A phenylalanine on a strand, with leucine, valine and isoleucine nearby and glutamates toward the edges, marks this site on a DUF1842 domain-containing protein from Pseudomonadota. The binder is a nanobody (VHH). Every structure and binding effect described here is computed, and none has been measured.

Target sequence: MSDHPIGYYIVKLRGTFGTVMPGAPTLELSLGVNVANGAVTGTAEISQAIAPPNGNLHFPVHGHLFNPSIAHGLKLLVLEGQYVVSFPPPAIGSYLAHFNGAFILDDHWAGEGSYSYGNHRVGPVHVTRLAD

Starting nanobody: QVQLVESGGGSVQAGGSLRLSCAASGVTGRILMMGWFRQAPGKQREFVAAIVIVLDKIYYADSVKGRFTITRDNAKNTMYLQMDSLKPEDTAVYYCNAVLQDVGGELYEYWGQGTQVTVSS

A model of the two together, with the target as the first chain:
């Protein structure tokens, strides 16, 4: 049941850390948004320009888009996801790492936020919308 | 059950000061944003100030910039609004508002019951 004419749409976002430093991550999001309830599903990719071979992560995310009264005219996007980290050979085993993100965005999907993945914290993050 | 309780309202002469508090209780997840709105008689509720906790950013309405200061006590889930250089135009019921994420990831908005601020000329 849709409260809006379009019902569902796709948005692609890029989040960059404001200071350019070796190994600074870039976040890319490909998100589907349900207009009726603000539910969000999609994928995240985290990459680093000079990162080791395991610096590129790709995983599903889910969350919600919310228009809080406090942030009049802005959107709050909250996302979470999980990804598996394998120990490098010859070690055996893996563990589940977590992604969390929160972003305040305008009508053009531009704004700022922060995110974490595993034990890494990234913020402030400048967010822009990518062309489809 | 989440509750927001305002306190610190009252009557003061123009030029005076008041400090409002908003305490959040029953929180099982995390607070993402907190802020203040006000409603004067016969007017629409209007934004006053907010803290976006997840971004560590603070916003003020133009009408209160330089006179009001919003702060938060992270350990107590309590937000404060220091109101200085009060004017009769600041007379209103002040409402606390918060956006929380529950343990399941869902977002909810809560409102307090309000506290009266009256500024005499």

Numbering runs sequentially along each chain and follows no antibody scheme. In the starting model, the nanobody's CDR1 rests on target L76, P68 and I70, and its CDR2 lies over A102, I104 and E112 to S114. CDR3 covers H64, F66 and V78 and reaches the loop carrying S69 and I70. Each design makes one replacement in the nanobody and is compared with the reference, the best design so far, which at first is the starting sequence.

Q: What does L107Y do in CDR3?

A: Predicted binding is reduced. Nanobody L107 lies against target H64, F66 and V78, and with tyrosine there the complex has no reliable pose. The longer, more rigid side chain may be hard to accommodate in the loop as it stands, but there are no dependable new contacts to confirm this. The reference keeps leucine.

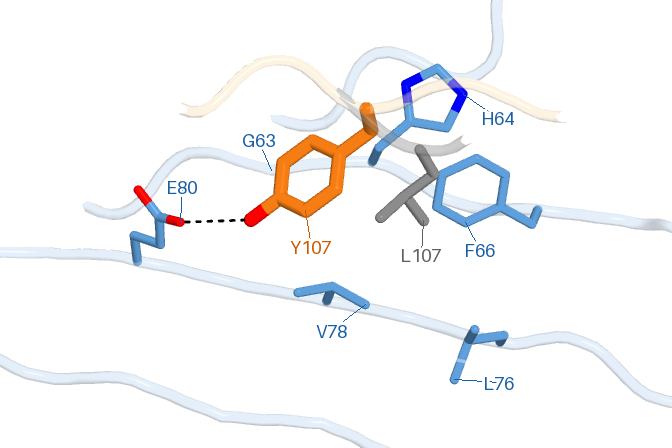
L107Y near target H64, F66, V78 and E80, with the old side chain in gray, the new one in orange and target residues in blue. Here and below, any dashes link polar atoms that lie close in one sampled model; the discussion ignores those that don't recur across predictions.

Q: How does E109Y, also in CDR3, fare?

A: It sharply reduces predicted binding. Nanobody E109 packs against target F66 and hydrogen-bonds to both the side chain and the backbone of S69. The tyrosine variant cannot be placed with confidence. A bulky ring is probably a poor substitute for a carboxylate in this arrangement of bonds, and E109 stays.

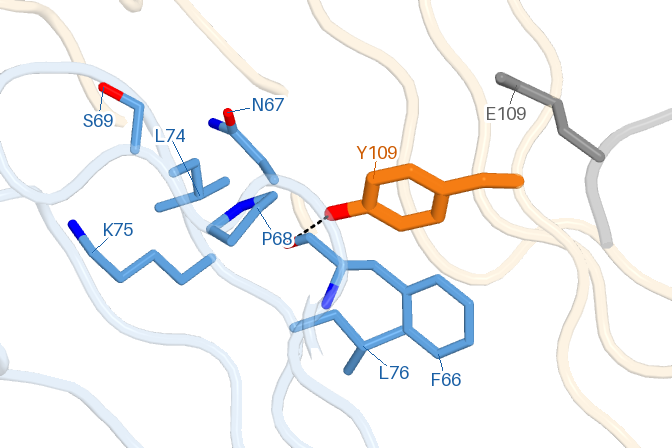
E109Y beside target F66, N67, P68 and S69.

Q: What happens with L55A in CDR2?

A: Predicted binding is greatly reduced. Nanobody L55 covers target I104, E112 and G113, and the alanine version yields no trustworthy complex. Target glycine has no side chain to offer, so the binder must supply the bulk that fills the space above it. Alanine is likely too short for that, and leucine is retained.

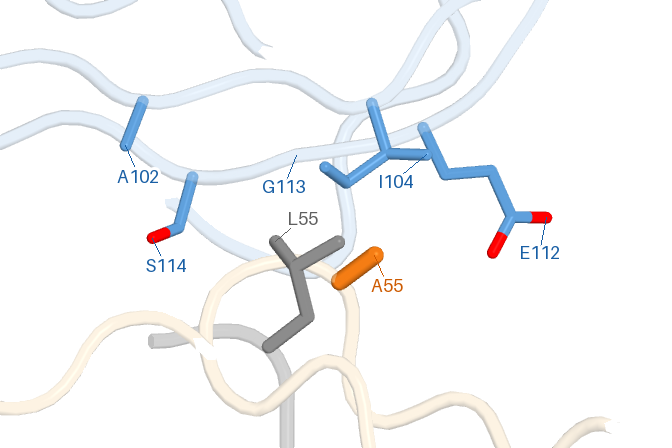
L55A over target I104, E112, G113 and S114.

Q: What is the effect of V99H in CDR3?

A: Here predicted binding is reduced by a wide margin. Nanobody V99 sits against target F66, whereas the histidine variant finds no convincing pose. Histidine is larger and more polar than valine, and either property could be unwelcome beside the phenylalanine ring. The replacement is dropped.

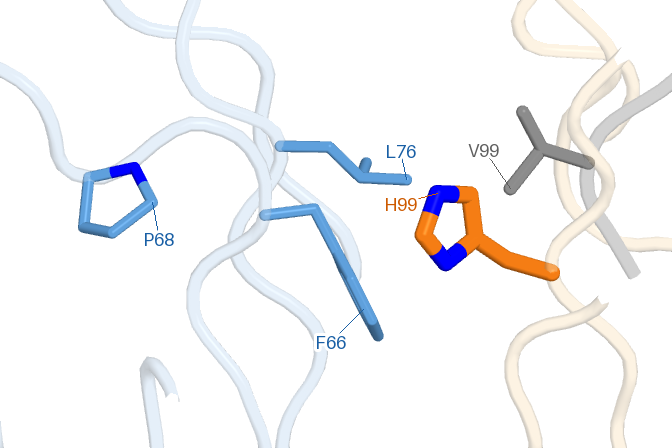
V99H among target F66, P68 and L76.

Q: What does L32D do in CDR1?

A: Predicted binding is strongly reduced. Nanobody L32 meets target L76, leucine against leucine, and with aspartate the model settles on no reliable arrangement. A short, charged side chain probably gives up that nonpolar contact while paying to shed the water around its charge. L32 remains.

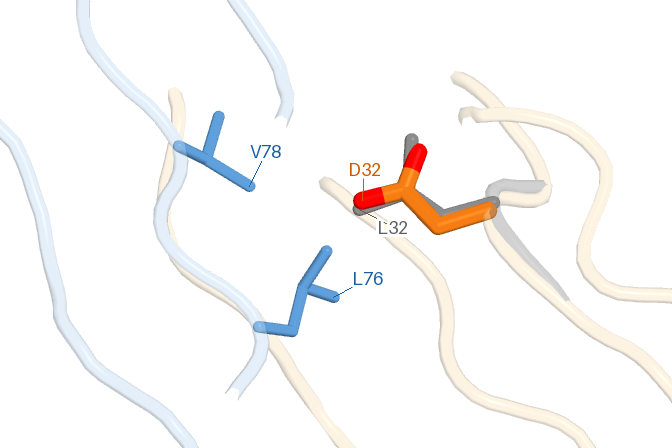
L32D near target L76 and V78, with the variant laid onto the earlier design's pose.

Q: How does V54Y turn out in CDR2?

A: It too leaves predicted binding much reduced. Nanobody V54 rests on target A102 and makes a backbone hydrogen bond to S114, while the tyrosine variant has no dependable pose. The loop runs close to the target here, so a large ring may crowd it away from the surface. Valine stays.

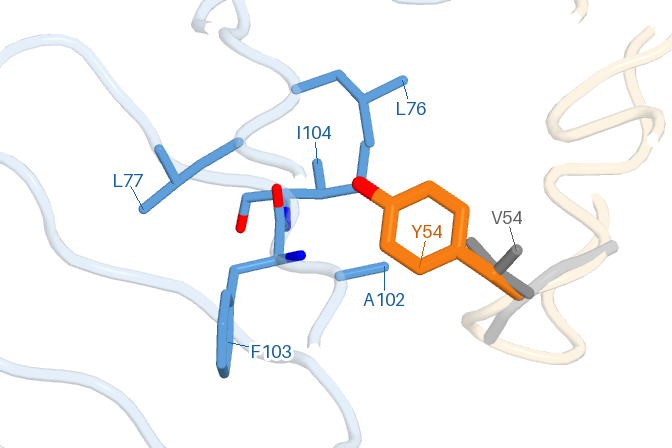
V54Y near target L76, A102, F103 and I104, with the variant laid onto the earlier design's pose.

Q: What comes of V99A?

A: Predicted binding is improved. Where valine touched target F66, nanobody A99 touches P68. Nanobody N97 gains a hydrogen bond to the backbone of target I70, while M33 loses its contact with P68 and E109 its contact with F66. Taken with the histidine result, this suggests a tight spot where a smaller side chain lets CDR3 settle more comfortably. V99A enters the reference.

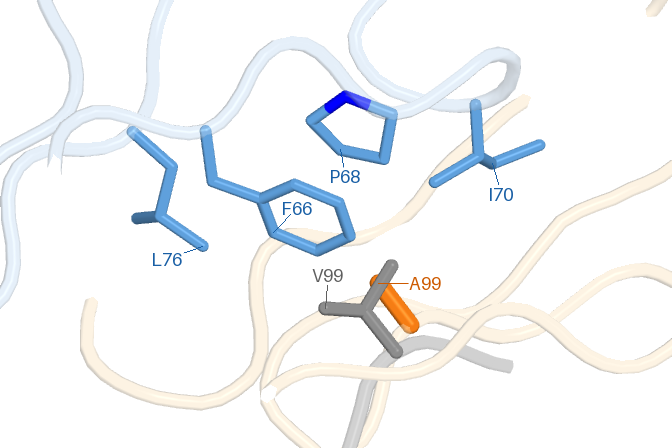
V99A among target F66, P68, I70 and L76.

Q: What does Y108E, further along CDR3, do?

A: This replacement improves predicted binding. Nanobody Y108 only grazes target F66, and glutamate does no more. Elsewhere, nanobody L55 loses touch with target E112, and the new bond from N97 to I70 disappears. The contacts do not explain the gain, though a polar residue may suit a position so little involved with the target. The reference now carries V99A and Y108E.

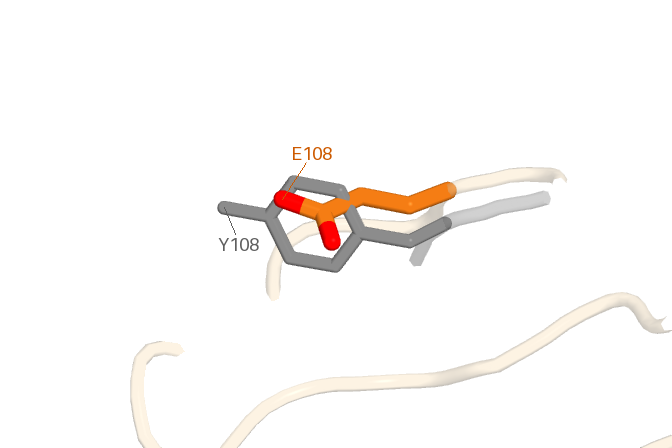
Y108E, with no target residue close enough to be drawn.

Q: What follows from K57N in CDR2?

A: Predicted binding is reduced. Nanobody K57 lies along target E112 and forms a salt bridge with it. Asparagine instead touches G113 and hydrogen-bonds to S114. That neutral bond apparently does not make up for a long, positive side chain paired with the glutamate, so lysine is kept.

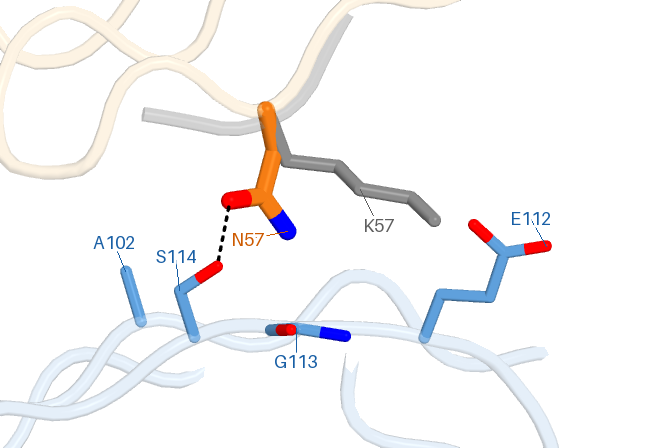
K57N near target E112, G113 and S114, with the old binder laid onto the new pose.

Q: What does L107Y do alongside A99 and E108?

A: In this setting, predicted binding is improved. In the reference, nanobody L107 packs only against target F66. Tyrosine spreads across G63, H64, F66 and V78, and its hydroxyl can reach E80 for a hydrogen bond. The pose shifts as well: nanobody F47 meets target L74, and Y59 packs against I104 and hydrogen-bonds to E112. In exchange, nanobody L32 leaves target L76, and M33 leaves I70 and A71.

A flat ring with a polar tip suits a nonpolar patch bordered by an acid. Yet the same replacement reduced predicted binding in the starting nanobody, so its value depends on its surroundings. Whether V99A, Y108E or both make the difference is not resolved. L107Y joins them in the reference.

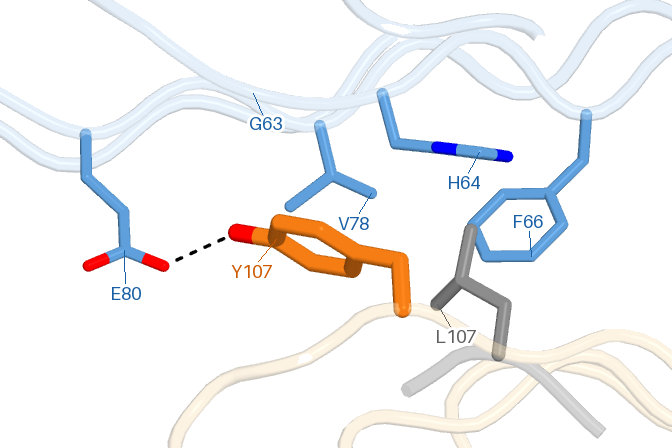
L107Y against target G63, H64, F66, V78 and E80.

Q: How does Y59R fare in CDR2?

A: The result is reduced predicted binding. Nanobody Y59 packs against target I104 and E112 and hydrogen-bonds to E112. Arginine might be expected to pair with that glutamate, but it bonds to the backbone of A71 instead, and the pose moves. Nanobody L32 and M33 recover their earlier contacts, while F47 loses target L74, V52 loses I104, and Q101 loses a hydrogen bond to E80. The tyrosine ring seems to help hold the reference pose, and it stays.

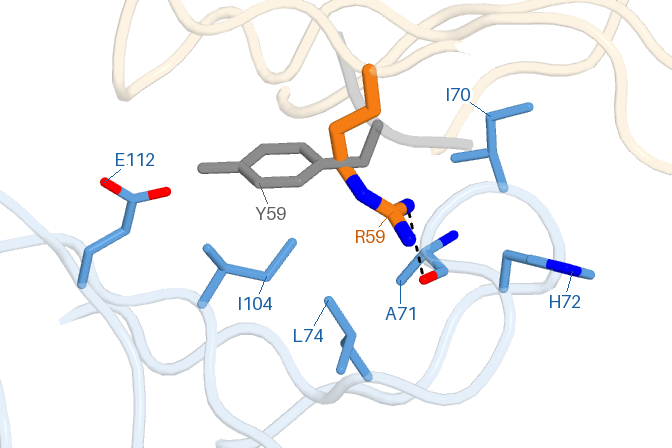
Y59R near target I70, A71, I104 and E112.

Q: What is the outcome of L32G?

A: Predicted binding is heavily reduced. Nanobody L32 now lies against target F66, and the glycine variant cannot be positioned reliably. Glycine removes the nonpolar side chain and makes the backbone more flexible, and either change could unsettle CDR1. The reference keeps L32.

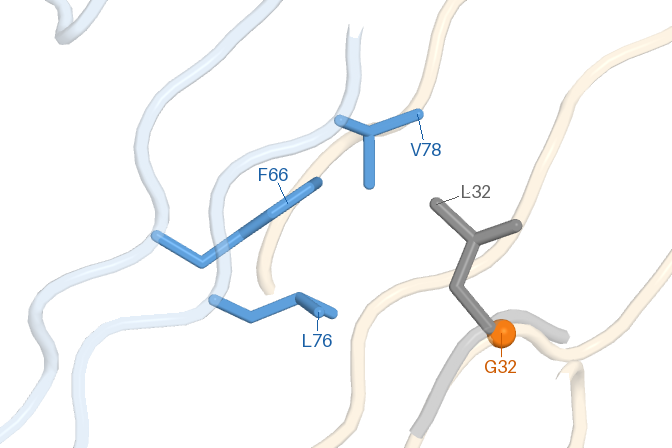
L32G near target F66, L76 and V78, with the variant laid onto the earlier design's pose.

Q: What happens with Y107K?

A: Predicted binding is reduced, and steeply. Lysine still touches target F66, but it gives up tyrosine's contacts with G63, H64 and V78 and the bond to E80. Despite its positive charge, it hydrogen-bonds to the backbone of target N37 and L65 instead. The pose shifts, restoring the earlier contacts of nanobody L32 and M33 while F47 loses target L74, and V52 and Y59 lose I104. A thin, flexible chain probably cannot cover this patch as a ring does. Y107 is retained.

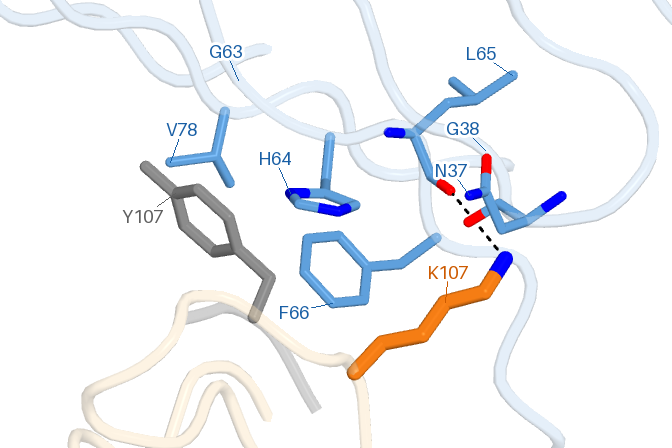
Y107K near target N37, H64, L65, F66 and V78.

Q: What does E109R do?

A: Predicted binding is essentially unchanged. In this reference, nanobody E109 packs against target F66 without its original bonds to S69, and arginine merely brushes F66, N67 and P68. Nanobody F47 trades target L74 for I70 and A71, Y59 gains I70, and M33 loses L76. The charge at 109 seems to matter little in this pose. Tyrosine was tested when the S69 bonds were still present, which may account for the different result. E109 stays.

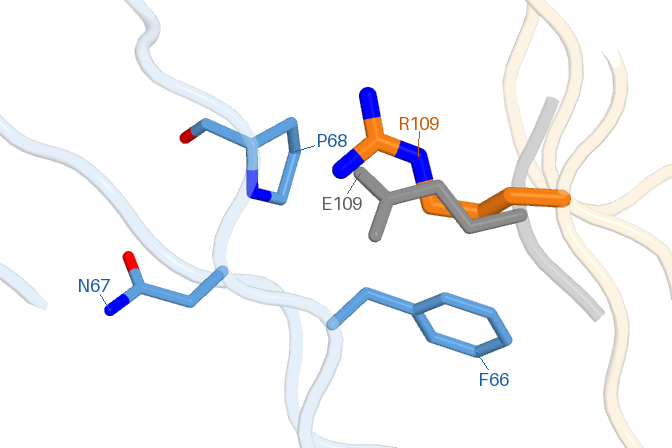
E109R beside target F66, N67 and P68.

Q: How does L32E turn out?

A: It brings a large reduction in predicted binding. Nanobody L32 packs against target F66, whereas glutamate touches V78 instead. It is longer than aspartate, but it likewise brings a charge to a nonpolar patch, which is the likely cost. The replacement is not kept.

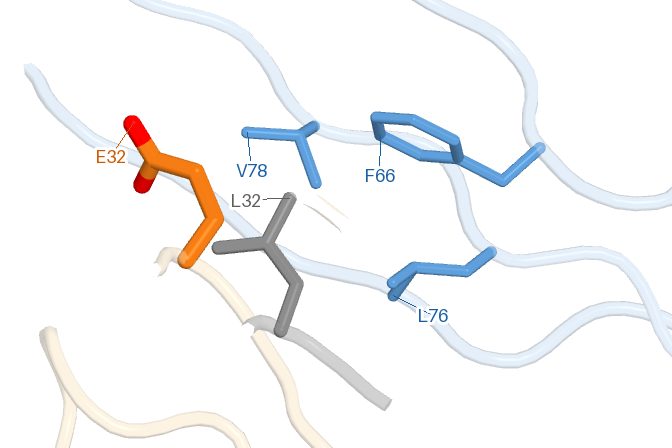
L32E among target F66, L76 and V78.

Q: What is the effect of L32I?

A: Predicted binding is reduced, though less severely than with the other replacements at this position. Isoleucine keeps leucine's contact with target F66, and nanobody V52 gains one with L76, so the contacts alone do not account for the loss. Isoleucine branches closer to the backbone and may fit less well, despite matching leucine in size and nonpolar character. Leucine stays.

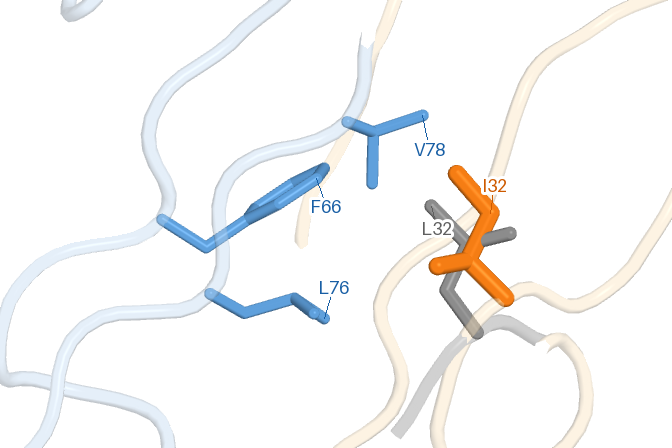
L32I among target F66, L76 and V78.

The best design overall carries V99A, L107Y and Y108E. Its predicted binding is greatly improved over the start, although the modelled interface is only moderately certain.

Final nanobody: QVQLVESGGGSVQAGGSLRLSCAASGVTGRILMMGWFRQAPGKQREFVAAIVIVLDKIYYADSVKGRFTITRDNAKNTMYLQMDSLKPEDTAVYYCNAALQDVGGEYEEYWGQGTQVTVSS

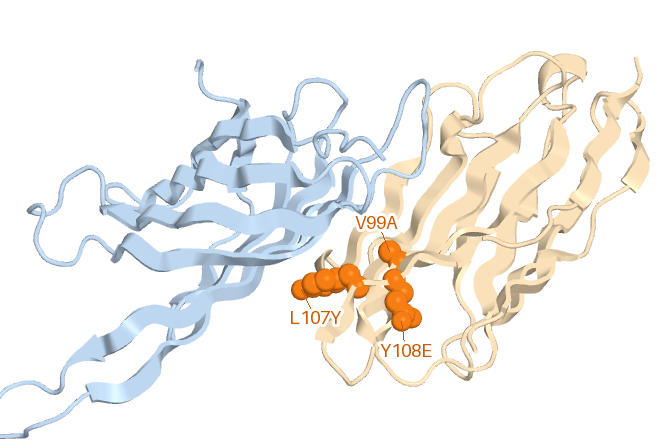
The whole final complex, with the target in pale blue, the nanobody in pale orange and the side chains that differ from the start as orange spheres.

The predictions favor a binder that surrounds target F66 with well-fitted, largely nonpolar surface. On the nanobody, that means leucine at 32, a small residue such as alanine at 99 and, once A99 and E108 are present, tyrosine at 107 to span the patch from G63 to V78 and bond to E80. Nanobody Q101 also bonds to E80, and M33 and F47 cover target L76 and L74, though these positions were not varied. Glutamate is preferred to tyrosine at 108 for reasons the contacts leave open, and 109 accepts either charge in the final pose.

Around target A102, I104 and E112, the predictions favor a compact valine at nanobody position 54, a full leucine at 55, lysine at 57 for the salt bridge, and tyrosine at 59 for both packing and a hydrogen bond. They disfavor acids or glycine at 32, with even isoleucine falling short, as well as alanine at 55, asparagine at 57 and, in the starting pose, rings at 54, 99 and 109. They also disfavor exchanging the tyrosines at 59 and 107 for positive residues, even with target glutamates close by.